# Antibody mutations at the surface of a DUF1653 protein

The target is a bacterial DUF1653 domain-containing protein: MENRIFHPGDIVRHFKRERLTEGEKRTNRYLYQIVGPAVHSETREPLMVYQALYGDFGLYVRPYAMFCSEVDHKKYPDVKQKYRFEKV

The starting antibody Fv, numbered sequentially along each chain (H: marks heavy-chain residues, L: light-chain residues, and no prefix the target's), is: VH: EVQLVQSGAEVKKPGSSVKVSCKASGGSFSYHLISWVRQAPGQGLEWMGVILPLWSATNYAQKFQGRVTITADESTSTAYMELSSLRSEDTAVYYCARPDGPYEPEDALDYWGQGTLVTVSS VL: NFMLTQPHSVSESPGKTVTISCTRSSGSIESGAVQWYQQRPGSAPTTVIYDGAYRPSGVPDRFSGSIDSSSNSASLTISGLKTEDEADYYCQSLDESISHLVFGGGTKLTVL

A model of the two together, with the target as the first chain:
């Protein structure tokens, strides 16, 4: 239950991190830091803002419900992680 | 069913511009990245750029920077690619393409439009 | 800022196995997921392998993908070749540093 409540600064992993080699797991690939929930000023859609801790350190936003959603295990059948993003 | 339907073939003169449309059906339009990929006759696939319609956020291949403009119209679920200052080497089939399902990092392009032939001749 | 190099053509007999390589010129092949597309003449490409090794629904299990870090390459392997497998094949990866897609040059597969 508390693992599904996200606070600013929390570190989360995307499910693709599960498939990294042991060497790659020593890097931040597919790790993100939560910036926090937001609301689209015009549409009022709830959003989650998060930042990649790898690559170009990009800032990302997506619908809050989608951020919290489960992995599509039909597309990714070998993935064991239940949710798209989980706290580290 | 996700479908991407593109505008028809065009014949253009050097120095002019072309604007190709890509109408999406099925699912939400705004949340899916739309890439544009071209293929000259007998040649390979060449990525031109991408748009996220939600924010009109674009990223262009360096080769096309300054000549390509990718836009989206959420009200019609249509993406557009405009290429200016056309040259004979821009003769190609132009595709729009997008991933299946919600955004994941490094997704493949699963749905492709039928392609639009643009011929640049004098 | 890298290239993906594929052999220009490969050929093999029905029922046999073919492997198409995709070699990354700089940086590690493991830095990005590798996708594979099939394109038949006159048609748009279709995905046959995504994220290195997964198959979309409807793609036969005789298609497989692999990564070889020592040669800095990805491979598409097609076993039990059928005449319908005759097509062009492209690998693709993301240049993470600039968020650009990079396609390989393509490989024409002939089934003799």
């Amino acid at each position: 239950m508390e693992n599904r409540i996200f606070h600013p600064g929390d570190i989360v992993r995307h499910f693709k991190r599960e498939r990294l080699t042991e060497g790659e797991k020593r890097t931040n690939r597919y790790l993100y830091q939560i910036v926090g929930p937001a609301v689209h000023s015009e549409t009022r859609e709830p959003l989650m803002v998060y930042q990649a801790l790898y690559g170009d350190f990009g800032l990302y936003v997506r619908p809050y419900a989608m951020f919290c959603s489960e992995v599509d295990h039909k597309k990714y059948p070998d993935v064991k992680q239940k949710y798209r993003f989980e706290k580290v | 069913e996700v479908q991407l339907v593109q505008s028809g073939a065009e014949v253009k003169k050097p120095g002019s511009s072309v604007k190709v449309s890509c109408k999406a059906s099925g699912g939400s339009f705004s949340y899916h990245l739309i890439s544009w990929v071209r293929q000259a006759p007998g040649q390979g696939l060449e990525w031109m750029g991408v748009i996220l319609p939600l924010w009109s956020a674009t990223n262009y291949a360096q080769k096309f920077q300054g000549r390509v403009t990718i836009t989206a119209d959420e009200s019609t679920s249509t993406a557009y690619m405009e290429l200016s200052s056309l040259r004979s080497e821009d003769t190609a089939v132009y595709y729009c393409a997008r991933p299946d399902g919600p955004y994941e990092p490094e997704d493949a392009l699963d749905y492709w439009g039928q392609g639009t032939l643009v011929t640049v001749s004098s | 800022n890298f290239m993906l190099t594929q052999p220009h053509s490969v050929s093999e007999s029905p029922g046999k196995t073919v492997t198409i390589s995709c070699t990354r010129s700089s940086g590690s092949i493991e830095s990005g997921a590798v996708q594979w597309y099939q394109q038949r003449p006159g048609s748009a490409p279709t995905t046959v392998i995504y994220d290195g090794a997964y198959r979309p629904s409807g793609v036969p299990d005789r298609f497989s993908g692999s990564i070889d870090s020592s040669s800095n390459s990805a491979s598409l392997t097609i076993s039990g070749l059928k005449t319908e497998d005759e097509a062009d094949y492209y690998c693709q990866s993301l240049d993470e540093s600039i968020s650009h897609l990079v396609f390989g040059g393509g490989t024409k597969l002939t089934v003799l």

All structures and binding effects here are computed, and however plausible, none is a measurement.

## Trial 1: H:Glu106→Asp and L:Ala33→Leu

H:Glu106 forms a salt bridge with Arg29 and a hydrogen bond with Tyr30, while L:Ala33 only grazes Arg29. The calculation favors the double mutant over the start, and both mutations are kept.

H:Asp106 retains both interactions and adds a backbone hydrogen bond with Lys16. L:Leu33 rests against Lys16 and Tyr30, probably filling space that alanine leaves open, though either mutation could supply the gain.

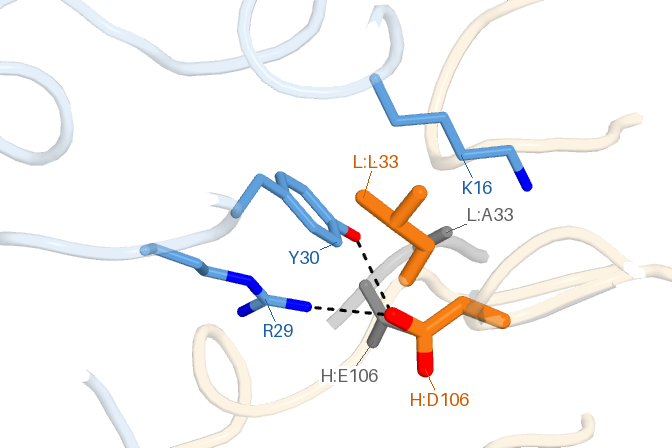
H:Glu106→Asp and L:Ala33→Leu, with old side chains gray, new ones orange, and target residues Lys16, Arg29 and Tyr30 blue. These views use one predicted model apiece and draw its polar contacts as dashes; the text counts only contacts that most of the models share.

## Trial 2: H:Asp106→Ile and H:Asp107→Arg

H:Asp106 engages Lys16, Arg29 and Tyr30, and H:Asp107 pairs with Lys16 and Lys75 while hydrogen-bonding to Tyr76. Predicted affinity is far lower, and the mutations are dropped.

The variant cannot be placed reliably, so its contacts are unknown. Removing two carboxylates and bringing arginine toward the lysines likely spoils the charge match.

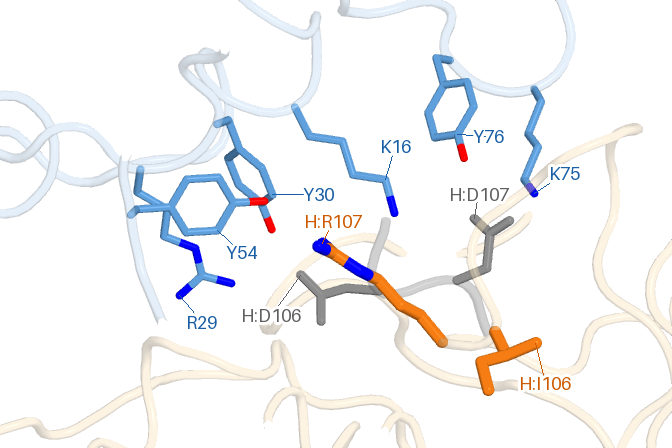
H:Asp106→Ile and H:Asp107→Arg, overlaid on the earlier design's pose, near Lys16, Arg29, Tyr30 and Lys75.

## Trial 3: H:Gly101→Gln

H:Gly101, in CDR-H3, has no lasting contact with the target. The mutant is expected to be a stronger binder and becomes the best design so far.

Glutamine hydrogen-bonds to Asp72 and lies against it, Lys75 and Tyr76. Nearby contacts shift: H:Glu104 gains a salt bridge with Arg62, and H:Asp100 loses its backbone hydrogen bond with Lys75. The benefit plausibly comes from a neutral, polar side chain reaching a surface of mixed charge.

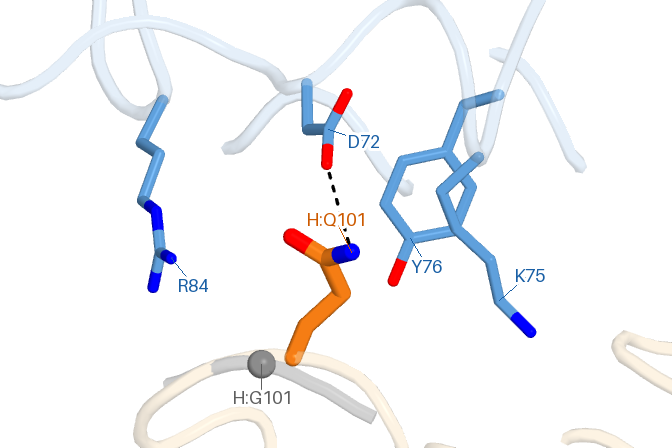
H:Gly101→Gln among Asp72, Lys75, Tyr76 and Arg84.

## Trial 4: H:Tyr103→Trp and L:Ser97→Tyr

H:Tyr103 leans on Arg62 and Met66, and L:Ser97 scarcely reaches Asp56. Predicted affinity is essentially unchanged, so neither mutation is kept.

Tryptophan adds contact with Pro63 and the new tyrosine meets Asp56, but L:Glu96 loses its hold on Tyr54. The gains and losses may cancel.

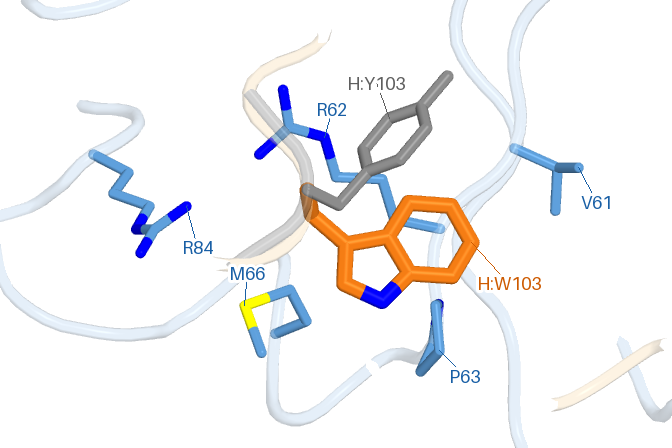
H:Tyr103→Trp beside Arg62, Pro63 and Met66.

## Trial 5: L:Gly32→Asp and L:Tyr50→Glu

L:Gly32 brushes Arg29. The framework residue L:Tyr50 sits against Tyr76 and hydrogen-bonds to the Lys75 backbone. The pair is computed to be favorable and is carried forward.

L:Glu50 forms salt bridges with Arg19 and Lys75, while L:Asp32 still hardly meets Arg29. Extra negative charge probably suits this basic surface, although the two contributions cannot be separated.

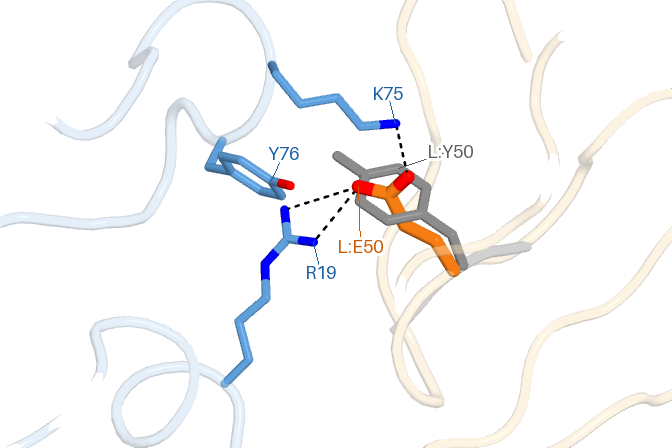
L:Tyr50→Glu with Arg19, Lys75 and Tyr76.

## Trial 6: H:Tyr31→Ser and L:Glu50→Tyr

H:Tyr31 covers Pro63 and Met66, and L:Glu50 bridges Arg19 and Lys75. The variant is disfavored by the calculation and set aside.

Serine makes no persistent contact, and L:Tyr50 returns to Tyr76 and the Lys75 backbone. The cost could lie in the lost packing, the lost salt bridges, or both.

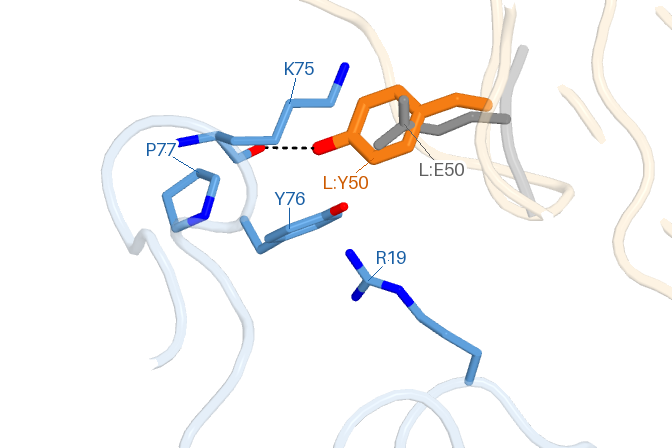
L:Glu50→Tyr near Arg19, Lys75, Tyr76 and Pro77.

## Trial 7: H:Tyr31→Asn and L:Ser31→Asp

H:Tyr31 contacts Pro63 and Met66, while L:Ser31 has a backbone hydrogen bond with Arg29. The calculation shows no clear preference, and the best design so far stands.

Asparagine only skims Met66, and L:Asp31 preserves the backbone bond. The ring at H:31 seems dispensable, unless the added charge offsets its loss.

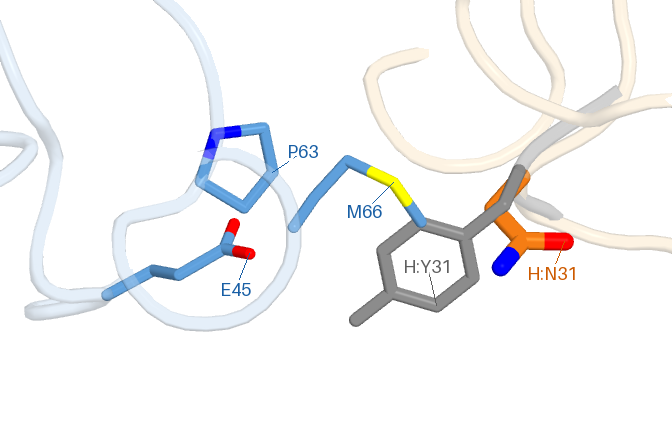
H:Tyr31→Asn beside Glu45, Pro63 and Met66.

## Trial 8: L:Ile29→Leu

L:Ile29, in CDR-L1, makes no sustained target contact. The mutation is computed to be neutral and is not adopted.

Leucine likewise stays off the target, which may explain the indifference, although H:Glu104 loses contact with Phe15 and L:Glu96 its hydrogen bond to Tyr54.

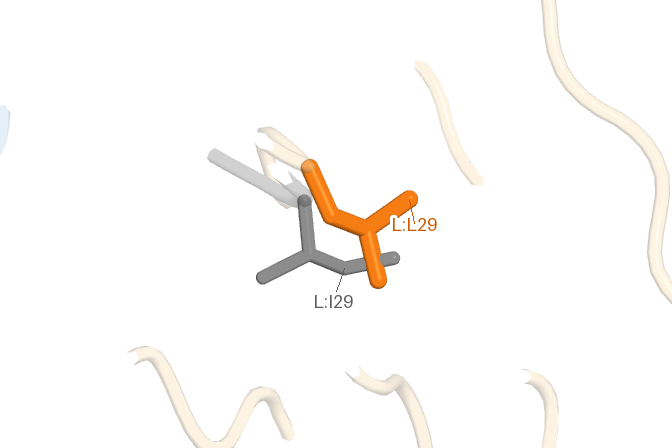
L:Ile29→Leu, with no target residue close enough to draw.

## Trial 9: H:Asp110→Tyr and L:Tyr54→Thr

H:Asp110 forms a salt bridge with Lys75, and L:Tyr54 lies across Arg19 and Asp78. This variant is expected to be a much weaker binder and is discarded.

H:Tyr110 hardly reaches Lys75, and threonine keeps Arg19 but gives up Asp78. Losing an ion pair together with a broad aromatic contact is the likely cause.

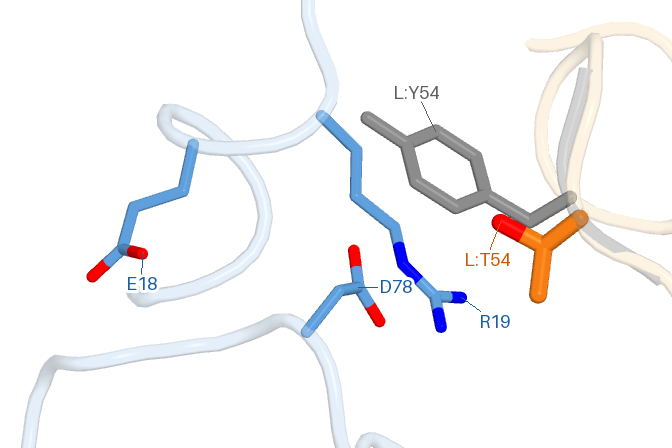
L:Tyr54→Thr near Glu18, Arg19 and Asp78.

## Trial 10: L:Glu30→Phe

L:Glu30 hydrogen-bonds to Thr21 but sits against the like-charged Glu24. Predicted affinity stays about level, and glutamate is retained.

Phenylalanine settles on Gly23 and Glu24. Relief from repulsion may balance the missing hydrogen bond.

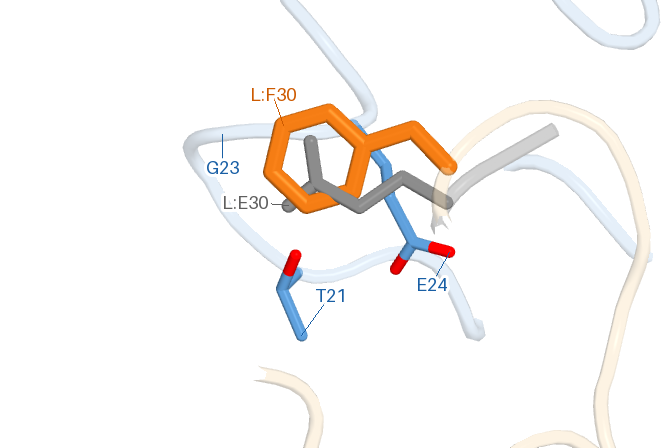
L:Glu30→Phe beside Thr21, Gly23 and Glu24.

## Trial 11: H:Tyr31→Ile and H:Glu104→Asp

H:Tyr31 rests on Pro63 and Met66. H:Glu104 pairs with Arg62 and Arg84, hydrogen-bonds to His14, and fits against Phe15 and Arg84. The mutations are computed to be unfavorable and are dropped.

Isoleucine only grazes Met66. Aspartate keeps the polar interactions but loses the packing, and backbone hydrogen bonds at H:Pro102 and H:Tyr103 disappear. Since trial 7 tolerates losing H:Tyr31, the shorter acid is the likelier cause.

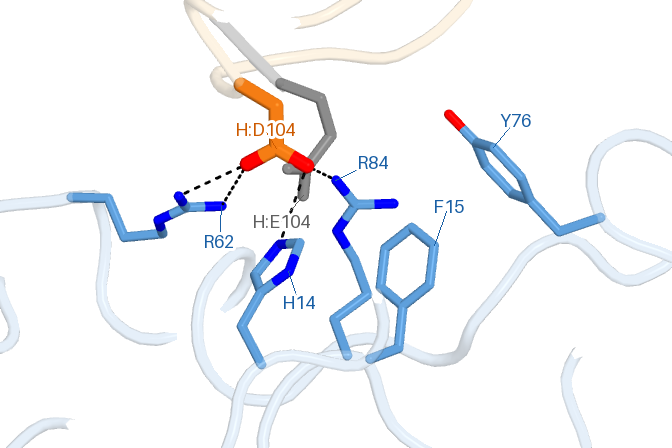
H:Glu104→Asp among His14, Phe15, Arg62 and Arg84.

## Trial 12: H:Asp106→Phe

In the best design so far, H:Asp106 pairs with Lys16 and hydrogen-bonds to Tyr30. The mutant is expected to bind about equally well and is not taken forward.

Phenylalanine nestles against His14, Lys16 and Tyr30, apparently replacing polar bonds with packing. This tolerance points to H:Asp107→Arg as the main liability in trial 2, though isoleucine may fit differently.

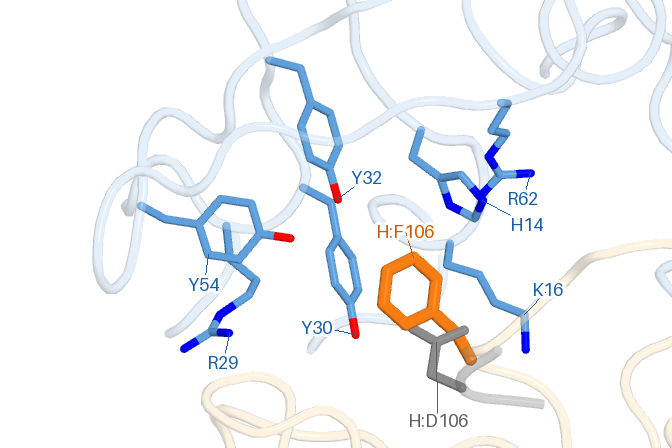
H:Asp106→Phe with His14, Lys16, Arg29 and Tyr30.

## Trial 13: L:Asp32→Tyr and L:Glu50→Val

L:Asp32 lies at the fringe of Arg29, and L:Glu50 pairs with Arg19 and Lys75. The calculation strongly disfavors the variant, so both acids stay.

Tyrosine makes only glancing contact with Arg29 and Gly55, and valine with Arg19. Valine offers neither glutamate's salt bridges nor the contacts of tyrosine at L:50, a plausible penalty to which the change at L:32 may add.

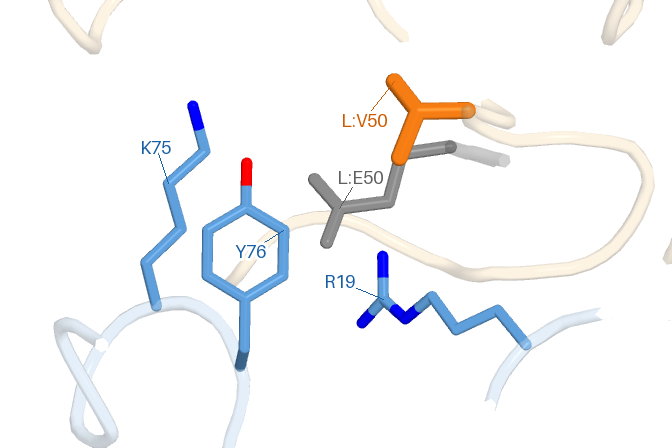
L:Glu50→Val near Arg19, Lys75 and Tyr76.

## Trial 14: H:Asp100→Leu and L:Glu96→Asp

H:Asp100 touches Lys75, close to the like-charged Asp72. L:Glu96 pairs with Arg29, hydrogen-bonds to Tyr54, and lies against Tyr54 and Tyr60. Predicted affinity is lower, and neither mutation is kept.

Leucine maintains contact with Lys75 without the repulsion, but L:Asp96 makes only a hydrogen bond to Tyr60. The lost reach probably outweighs any relief.

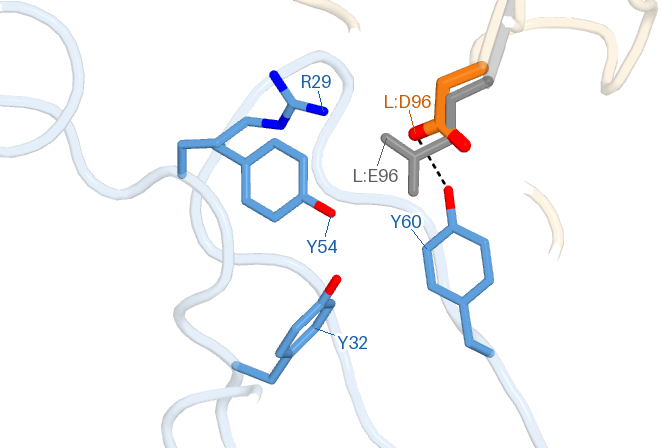
L:Glu96→Asp among Arg29, Tyr32, Tyr54 and Tyr60.

## Trial 15: H:Asp106→Glu and L:Glu50→Tyr

H:Asp106 engages Lys16 and Tyr30, and L:Glu50 engages Arg19 and Lys75. Restoring both starting residues is computed to be roughly neutral, and the best design so far is unchanged.

H:Glu106 pairs with Arg29 and both hydrogen-bonds to and rests on Tyr30. L:Tyr50 lies against Lys75 and bonds to its backbone. These contacts may compensate, which cautions against crediting H:Asp106 or L:Glu50 alone for earlier gains.

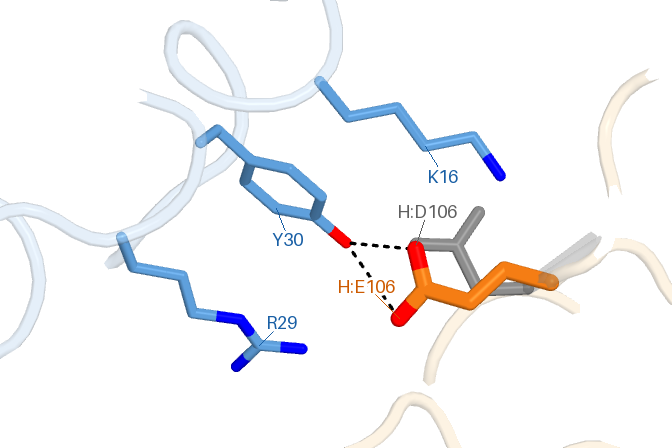
H:Asp106→Glu beside Lys16, Arg29 and Tyr30.

## The final design

The best design overall comes from trial 5 and carries H:Gly101→Gln, H:Glu106→Asp, L:Gly32→Asp, L:Ala33→Leu and L:Tyr50→Glu. Its interface is confidently modelled, and its predicted affinity is far higher than that of the start.

Its sequence is: VH: EVQLVQSGAEVKKPGSSVKVSCKASGGSFSYHLISWVRQAPGQGLEWMGVILPLWSATNYAQKFQGRVTITADESTSTAYMELSSLRSEDTAVYYCARPDQPYEPDDALDYWGQGTLVTVSS VL: NFMLTQPHSVSESPGKTVTISCTRSSGSIESDLVQWYQQRPGSAPTTVIEDGAYRPSGVPDRFSGSIDSSSNSASLTISGLKTEDEADYYCQSLDESISHLVFGGGTKLTVL

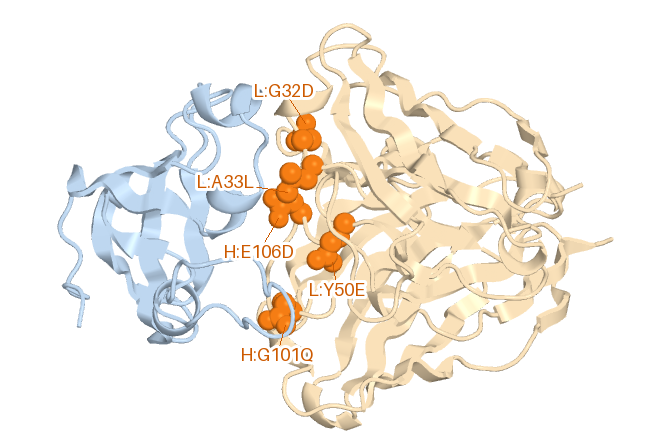
The final complex, with the target pale blue, the binder pale orange, and side chains that differ from the start as orange spheres.

## What this target wants from a binder

The predictions favor acidic side chains facing Lys16, Arg19 and Lys75, as at H:107, H:110, L:50 and L:51. At H:104 and L:96 they appear to prefer glutamate, which is long enough to combine salt bridges with packing against aromatic residues.

Glutamine at H:101 is the only gain isolated by a single mutation. Paired mutations also support leucine at L:33 and tyrosine at L:54. There is latitude at H:106, which accepts phenylalanine, and at L:50, where tyrosine serves when H:106 is glutamate. Larger aromatic side chains at H:103, L:30 and L:97 bring no computed benefit.

The predictions argue against positive charge at H:107, shorter acids at H:104 and L:96, small side chains at L:50 and L:54, and tyrosine in place of the acids at H:110 and L:32. Each of these warnings rests on a double mutant, so the share of any single residue is an inference.